Nanobody substitutions against a DUF4258 domain-containing protein

The target is a DUF4258 domain-containing protein from Pseudomonadota.

Target sequence: MNDANMQRIIRELAQKSENVFFEPHAKKRMRQRNITPTQVYACLRKGVIDEPAHENIRGNWKCTLRHQHAGDLVRLTAVIEKDENGDWIAVVTVF

Starting nanobody, numbered sequentially along the chain: EVQLVESGGGLVQPGGSLRLSCAASGSISDNYNMAWYRQAPGKGRELVAGIPEFGIPNYADSVKGRFTISRDNAKNTLYLQMNSLRPEDTAVYYCAFFYYDSSRRTRYSYWGQGTLVTVSS

Backbone model:
């Protein structure tokens, strides 16, 4: 999967908020750094690839996105997961 | 284990309103998203509205401005307020809870048995 397709798929999935889940570490980082879910969704929907998409050891595609909104830079790592009900996004961490 | 029970369906005239409820029982942890789906006869199941643990609700284009999804986490209950109902809204409505287990990296899906909504003169 290339970066453009990864970015497009993430943007499509993130339009449905029920497809986005947060790892405990990501939730902790959001609290520590005052990053809101709104900023994370903006990064998923409008962000650009910051580190190239790659397949992890379990075969799931992973990338890093960044987005700047009103002077705030948000960077996050996302993984595309799949199950019988379709694909979803796991937000692994936020910088 | 989570069990979901929908209620509030029924027969209503076009232009009418219904409020669906979905009560969850059993053990519920944090980190779950909720949604309403519907299935009309002869069609696939389609998303009506979703409400995440974090973030804002989303709606199918066909119901925007008419339906409102909400959740009461203290009561483990999901709601769908349906206004200005049309005959094409006729379907079995299902609530769904999607729990993400980060240690297993697995999403578990829990579905209700459905509640029938019929919009007819």
């Amino acid at each position: 999967m290339n970066d453009a397709n990864m970015q497009r798929i993430i943007r499509e999935l993130a339009q449905k908020s029920e497809n986005v889940f947060f790892e405990p570490h990501a939730k902790k980082r959001m609290r520590q750094r005052n990053i809101t879910p709104t900023q994370v969704y903006a990064c998923l929907r409008k962000g650009v690839i910051d580190e190239p998409a790659h397949e992890n050891i379990r075969g799931n595609w992973k990338c890093t996105l960044r987005h700047q909104h009103a002077g705030d830079l948000v960077r996050l790592t996302a993984v595309i997961e799949k199950d019988e009900n379709g694909d979803w996004i796991a937000v692994v961490t936020v910088f | 284990e989570v069990q979901l029970v929908e209620s509030g369906g029924g027969l209503v005239q076009p232009g009418g309103s219904l409020r669906l409820s979905c009560a969850a029982s059993g053990s519920i942890s944090d980190n779950y998203n909720m949604a309403w789906y519907r299935q009309a006869p002869g069609k696939g199941r389609e998303l009506v509205a979703g409400i995440p643990e974090f973030g804002i609700p989303n709606y199918a284009d066909s119901v925007k401005g008419r339906f409102t999804i909400s959740r009461d986490n203290a009561k483990n209950t999901l709601y769908l307020q349906m206004n200005s109902l049309r005959p094409e809204d006729t379907a079995v409505y299902y609530c769904a809870f999607f729990y993400y287990d980060s240690s297993r990296r697995t999403r578990y899906s829990y579905w209700g048995q459905g509640t029938l909504v019929t919009v007819s003169s």

All structures here are computed, so every effect on binding is a prediction rather than a measurement.

1. Changing nanobody asparagine 33 to methionine and phenylalanine 54 to lysine ranks far lower than the starting sequence, which remains the parent. No reliable binding pose emerges. In the parent, Asn33 in CDR1 hydrogen bonds to the backbone of target Glu18 and Val20, while Phe54 in CDR2 rests against target Phe22, Lys27 and Pro37. Either loss could be responsible.

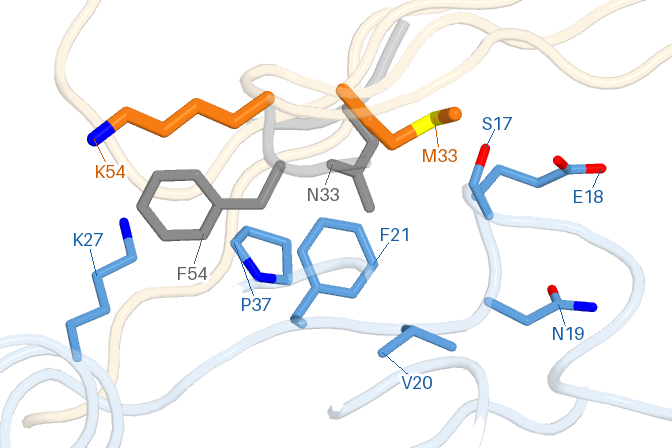
Asparagine 33 to methionine and phenylalanine 54 to lysine near target Glu18, Val20, Lys27 and Pro37, with old side chains gray, new ones orange and target residues blue. Only one of the repeated predictions is pictured each time, with dashes for its possible hydrogen bonds; only those that persist from model to model count as bonds in the text.

2. With phenylalanine 54 to leucine and glycine 55 to serine, the ranking is essentially unchanged, and the parent stays. Leu54 covers the same target patch, suggesting that an aromatic ring is optional. Ser55 adds packing on target Tyr41, but the backbone hydrogen bonds from position 54 to Tyr41 and from nanobody Ile56 to target Ser17 disappear.

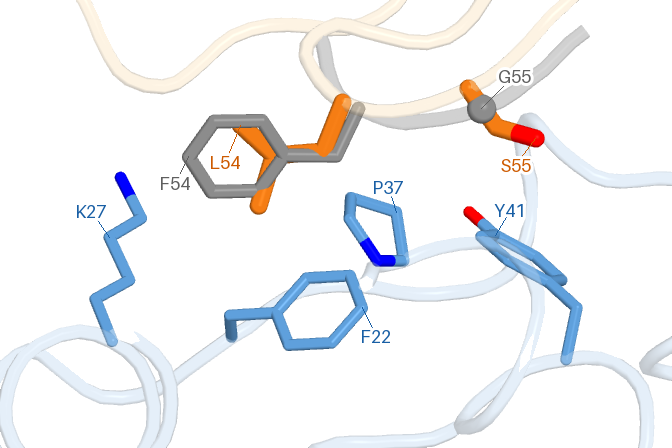
Phenylalanine 54 to leucine and glycine 55 to serine, with target Phe22, Lys27, Pro37 and Tyr41.

3. Asparagine 33 to leucine, with glycine 50 to valine in CDR2, is predicted to destabilize the complex. Leu33 still lies against target Glu18 and Phe21, but its side chain cannot hydrogen bond to their stretch of backbone. Val50 reaches Glu18, while the nanobody's framework Leu47 loses contact with target Lys16 and Glu18.

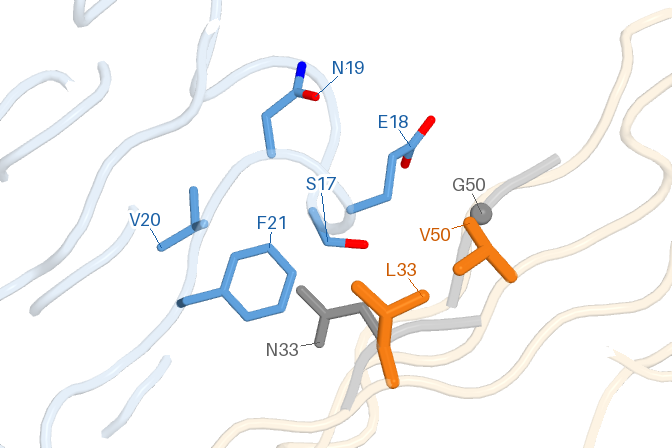
Asparagine 33 to leucine and glycine 50 to valine beside target Ser17 through Phe21.

4. Glycine 50 to valine and asparagine 58 to aspartate leave the candidate level with the parent sequence, and neither is kept. Asp58 in CDR2 forms a salt bridge with target Arg45 but gives up packing on target Lys16. Val50 is tolerated here, which points to Leu33 as the earlier liability, unless Asp58 masks a cost.

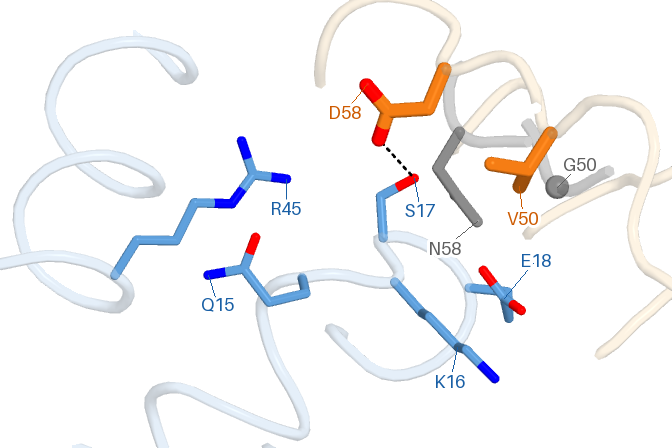
Asparagine 58 to aspartate and glycine 50 to valine, with target Lys16, Ser17, Glu18 and Arg45.

5. The CDR3 substitutions arginine 107 to alanine and serine 109 to methionine rank lower. Arg107 lies against target Phe21 and Trp88 and pairs with target Asp83, whereas alanine keeps only the Trp88 contact. Met109 replaces a hydrogen bond to target Asn85 with packing. Both positions thus lose polar interactions, a plausible cause.

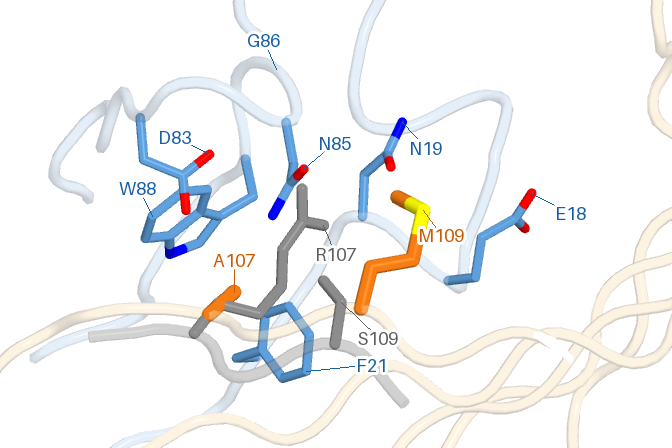
Arginine 107 to alanine and serine 109 to methionine, with target Phe21, Asp83, Asn85 and Trp88.

6. With proline 52 to alanine and serine 109 to threonine, the modelled interface improves greatly, and this candidate becomes the parent sequence. Ala52 in CDR2 touches target Ser17 as proline did. Thr109 retains the hydrogen bond to target Asn85 and adds packing there. Nanobody Ala35 now meets target Glu18, and the backbone of nanobody Pro57 bonds to Ser17. Removing the proline ring may let CDR2 settle closer, although the two contributions cannot be separated.

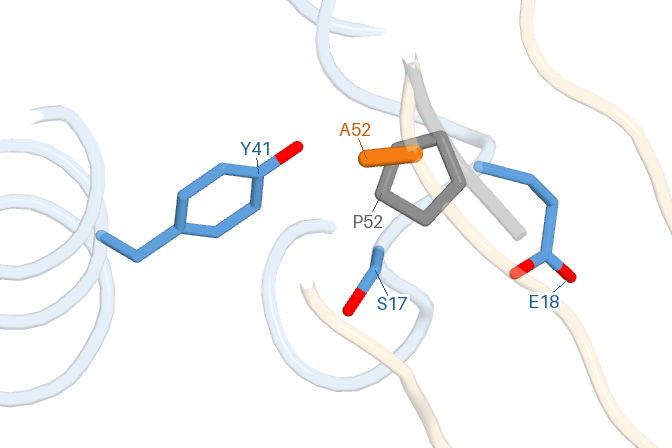
Proline 52 to alanine, with target Ser17, Glu18 and Tyr41.

7. Phenylalanine 98 to tyrosine and arginine 107 to glutamate, both in CDR3, rank far below the new parent. Tyr98 preserves the packing on target Glu18 and Phe21. Glu107 still reaches target Phe21 and Trp88, but the salt bridge to target Asp83 is gone. Reversing the charge near that carboxylate is the likelier problem.

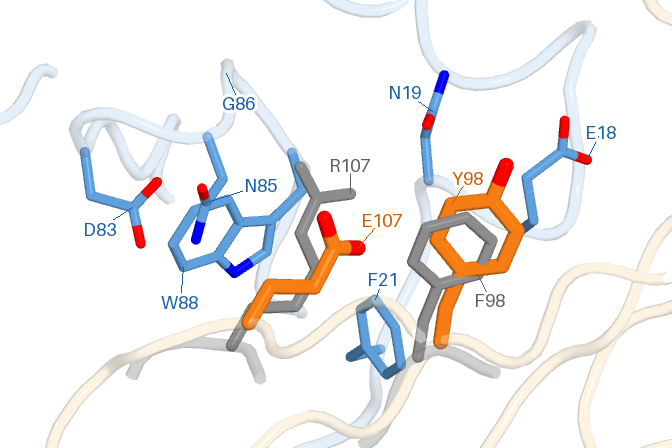
Arginine 107 to glutamate and phenylalanine 98 to tyrosine, with target Glu18, Phe21, Asp83 and Trp88.

8. For asparagine 33 to tyrosine with serine 102 to aspartate, the modelled interface deteriorates severely. Ser102 in CDR3 had rested on target Pro24, but the candidate has no dependable pose to compare. Tyrosine may be too bulky for the space Asn33 occupies against the target backbone.

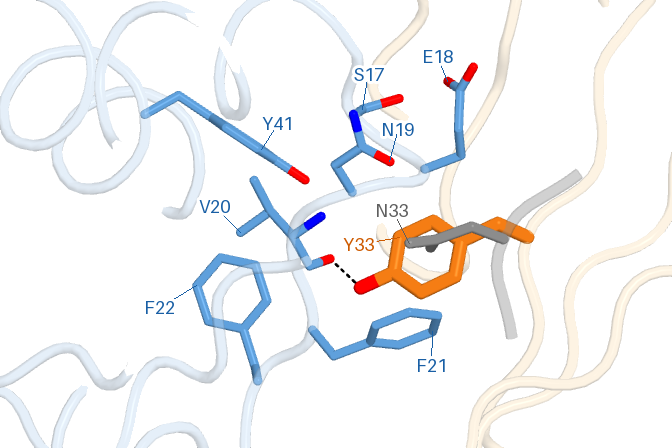
Asparagine 33 to tyrosine beside target Ser17 through Phe22 and Tyr41.

9. Isoleucine 56 to tryptophan and threonine 109 to tyrosine are predicted to destabilize the complex strongly. Trp56 in CDR2 exchanges packing on target Pro37 for Val20, and Tyr109 moves its hydrogen bond from target Asn85 to Asp83. Nanobody Ala35 and Pro57 lose their recently gained contacts, suggesting that the added bulk shifts the fit.

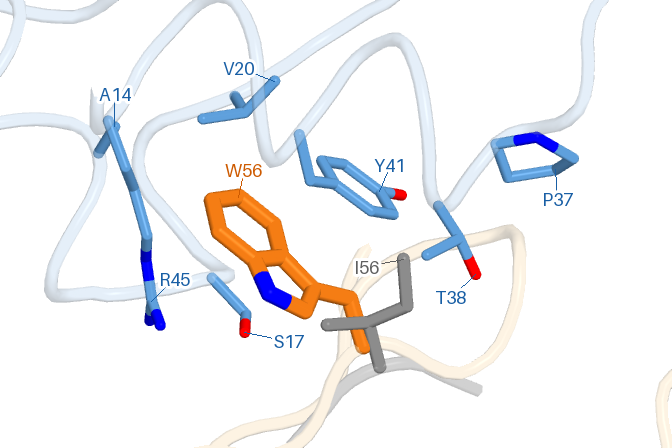
Isoleucine 56 to tryptophan, with target Ser17, Val20, Pro37 and Tyr41.

10. Phenylalanine 98 to tyrosine and arginine 105 to tyrosine rank higher, and both enter the parent sequence. Tyr98 keeps phenylalanine's contacts, and its acceptance here further implicates Glu107 in candidate 7. In CDR3, Tyr105 gives up arginine's salt bridges with target Glu23 and Glu81 and packs against target Arg58. An aromatic ring can sit comfortably beside that positive charge, which may outweigh the lost pairing.

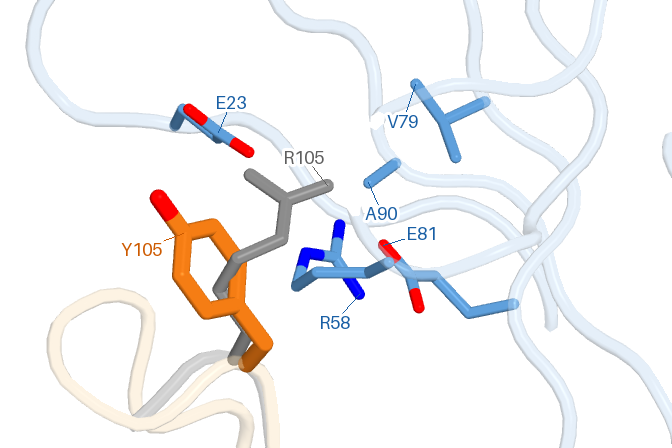
Arginine 105 to tyrosine, with target Glu23, Arg58 and Glu81.

11. The modelled interface deteriorates with asparagine 31 to leucine and tyrosine 105 to aspartate. Position 31 in CDR1 only grazes the target with either side chain. Asp105 loses the packing on target Arg58 and brings a negative charge close to target Glu23 and Glu81, so repulsion is a reasonable explanation.

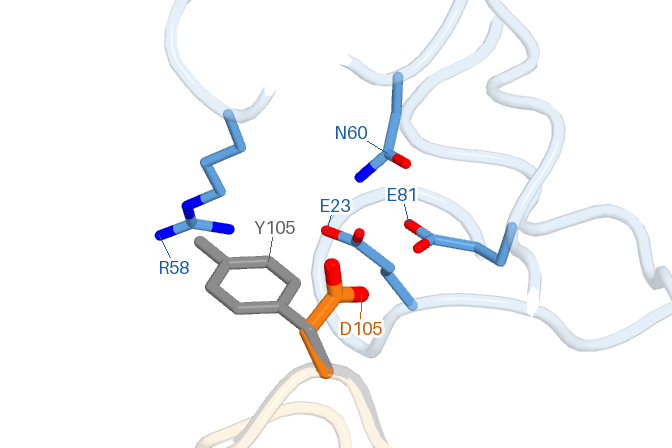
Tyrosine 105 to aspartate, with target Glu23, Arg58 and Glu81.

12. Asparagine 33 to glutamine, paired with tyrosine 98 to threonine, ranks much lower. The longer amide bonds to the backbone of target Ser17 and Val20, leaving that of Glu18. Thr98 touches target Phe21 but no longer Glu18, and nanobody Ala35 and Leu47 also lose Glu18. Thinner packing around this target loop probably contributes.

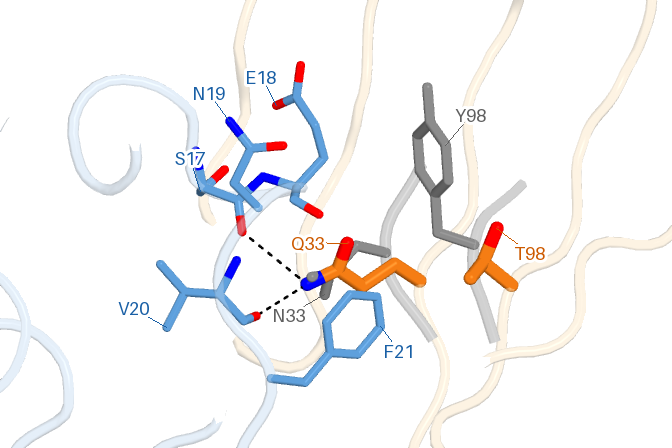
Asparagine 33 to glutamine and tyrosine 98 to threonine beside target Ser17 through Phe21.

13. Glutamate 53 to isoleucine and tyrosine 98 to histidine bring a large predicted destabilization. Glu53 in CDR2 forms a salt bridge with target Lys27, whereas Ile53 finds no lasting partner. His98 maintains the packing on target Glu18 and Phe21, making the missing charge pair the stronger suspect.

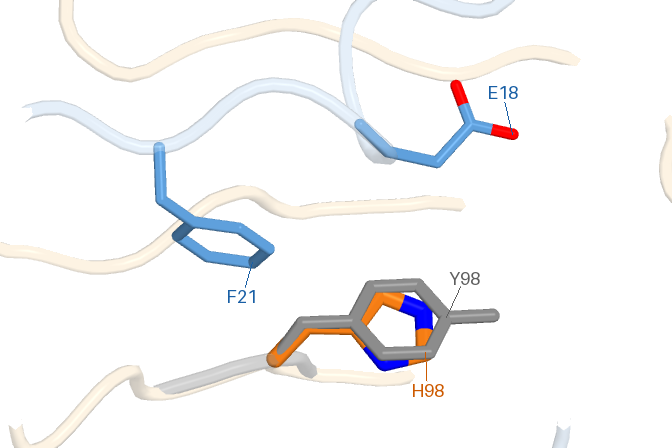
Tyrosine 98 to histidine, with target Glu18 and Phe21.

14. The candidate carrying asparagine 33 to histidine and isoleucine 56 to tyrosine ranks far lower. His33 keeps the hydrogen bond to the target backbone at Val20 but loses it at Glu18. Tyr56 gains hydrogen bonds to target Thr38 while giving up its backbone bond to target Ser17. The new contacts apparently cannot make up for a looser hold on the Ser17 loop.

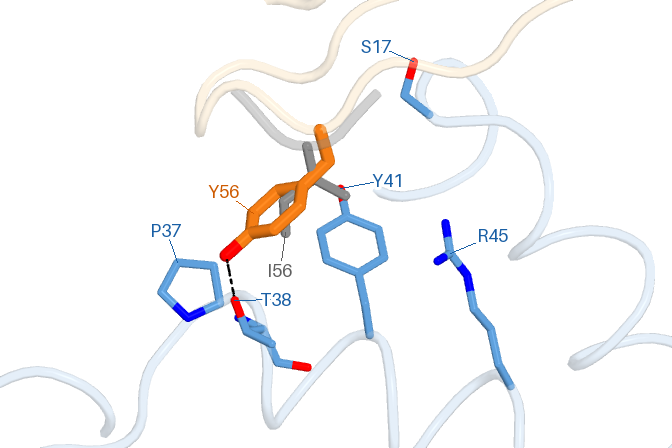
Isoleucine 56 to tyrosine, with target Ser17, Pro37, Thr38 and Tyr41.

15. With asparagine 33 to tryptophan and tyrosine 105 to phenylalanine, the modelled interface deteriorates sharply, and no trustworthy pose remains. Position 105 loses only a hydroxyl, while position 33 trades a compact amide for the largest side chain. Crowding against the target backbone seems the more likely cause.

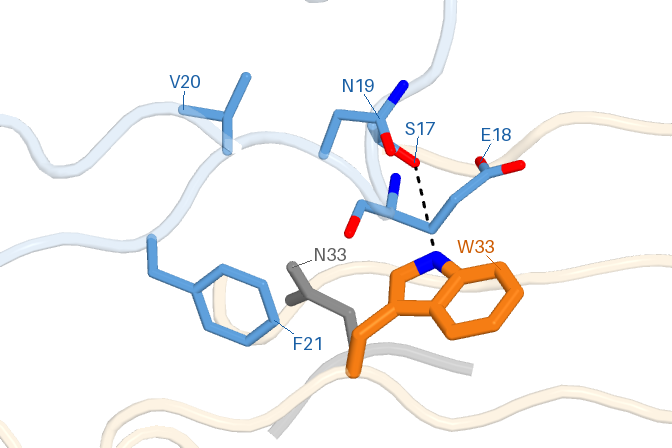
Asparagine 33 to tryptophan beside target Ser17 through Phe21.

16. Tyrosine 32 to tryptophan and threonine 109 to glutamine rank lower. Position 32 in CDR1 has no consistent target contact in either form, and by now Thr109 only brushes target Asn85, as does glutamine. Nanobody Pro57 loses its backbone bond to target Ser17, but the substituted residues' own contacts do not explain the decline.

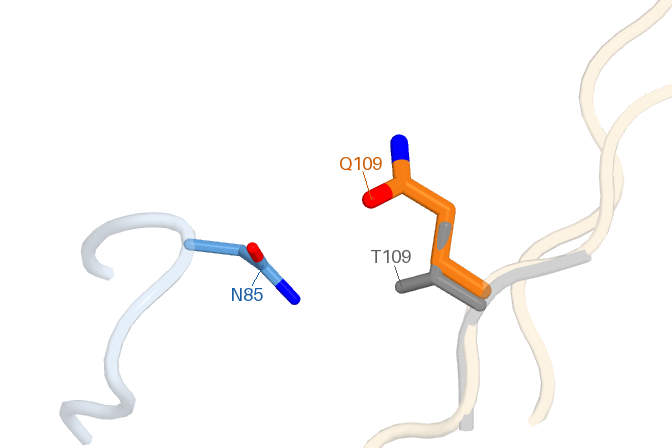
Threonine 109 to glutamine, with target Asn85.

17. Asparagine 58 to isoleucine and tyrosine 105 to isoleucine are predicted to destabilize the complex markedly. Ile105 still touches target Arg58. Ile58 packs along target Gln15 to Ser17 but cannot supply asparagine's hydrogen bond to the Ser17 backbone. Nanobody Asn33 shifts a bond from target Glu18 to Ser17, and Ala35 and Leu47 lose Glu18, suggesting a disturbed fit around that loop.

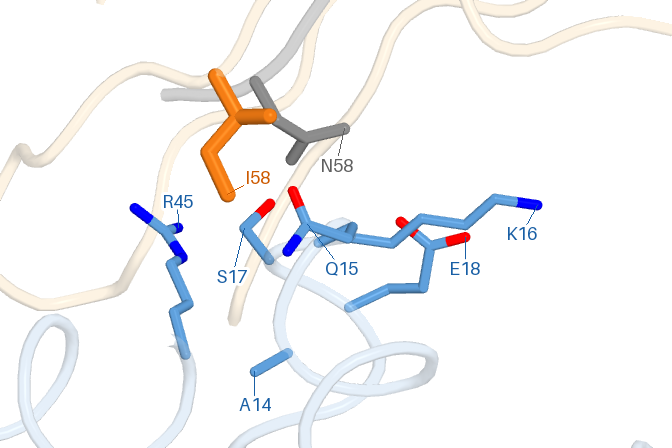
Asparagine 58 to isoleucine, with target Gln15, Lys16, Ser17 and Glu18.

18. With alanine 52 to aspartate and tyrosine 98 to histidine, the modelled interface improves, and both are kept. Asp52 holds the contact with target Ser17 and adds packing and a hydrogen bond to target Tyr41. Nanobody Asn33 gains a bond to the Ser17 backbone, while Pro57 and Asn58 lose their backbone-mediated bonds there and Asn58 gains one to target Glu18. His98 packs as tyrosine did, so Asp52 is the likelier source of the gain, and Ile53 the likelier liability in candidate 13.

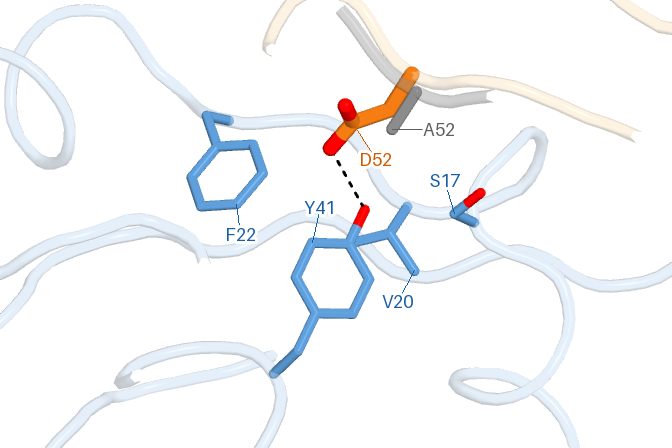
Alanine 52 to aspartate, with target Ser17, Val20, Phe22 and Tyr41.

Candidate 18 is the best overall. It ranks far above the start, has a confidently predicted interface, and differs by Asp52, His98, Tyr105 and Thr109.

Final sequence: EVQLVESGGGLVQPGGSLRLSCAASGSISDNYNMAWYRQAPGKGRELVAGIDEFGIPNYADSVKGRFTISRDNAKNTLYLQMNSLRPEDTAVYYCAFHYYDSSRYTRYTYWGQGTLVTVSS

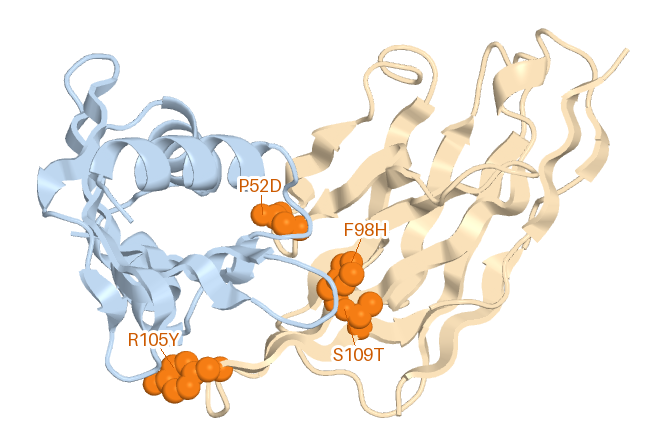
The final complex, with the target pale blue, the nanobody pale orange and side chains that differ from the start as orange spheres.

The predictions favor a close, polar fit around target Lys16 to Phe21. Nanobody Asn33 bonds to the backbone there, supported by packing from Ala35 and Leu47 and by hydrogen bonds from Asn58. Every candidate replacing Asn33 ranks lower, although each carries a second substitution. Position 98 accepts phenylalanine, tyrosine or histidine, so a ring covering target Glu18 and Phe21 appears suitable.

In CDR2, the models favor aspartate at 52 toward target Tyr41, glutamate at 53 opposite target Lys27, and hydrophobic side chains of moderate size at 54 and 56 around target Pro37. In CDR3, they favor tyrosine at 105 against target Arg58 and arginine at 107 spanning target Phe21, Trp88 and Asp83. Nanobody Tyr100, never varied, also covers Phe21 and Trp88 and bonds to target Glu23. Threonine is favored at 109, though its direct contact fades.

The predictions argue against negative charge at nanobody positions 105 and 107, large rings at 33 and 56, and trading the polar groups at 53 or 58 for hydrophobic bulk. Additional contacts seem to offer little when they disturb the fit around target Ser17 and Glu18.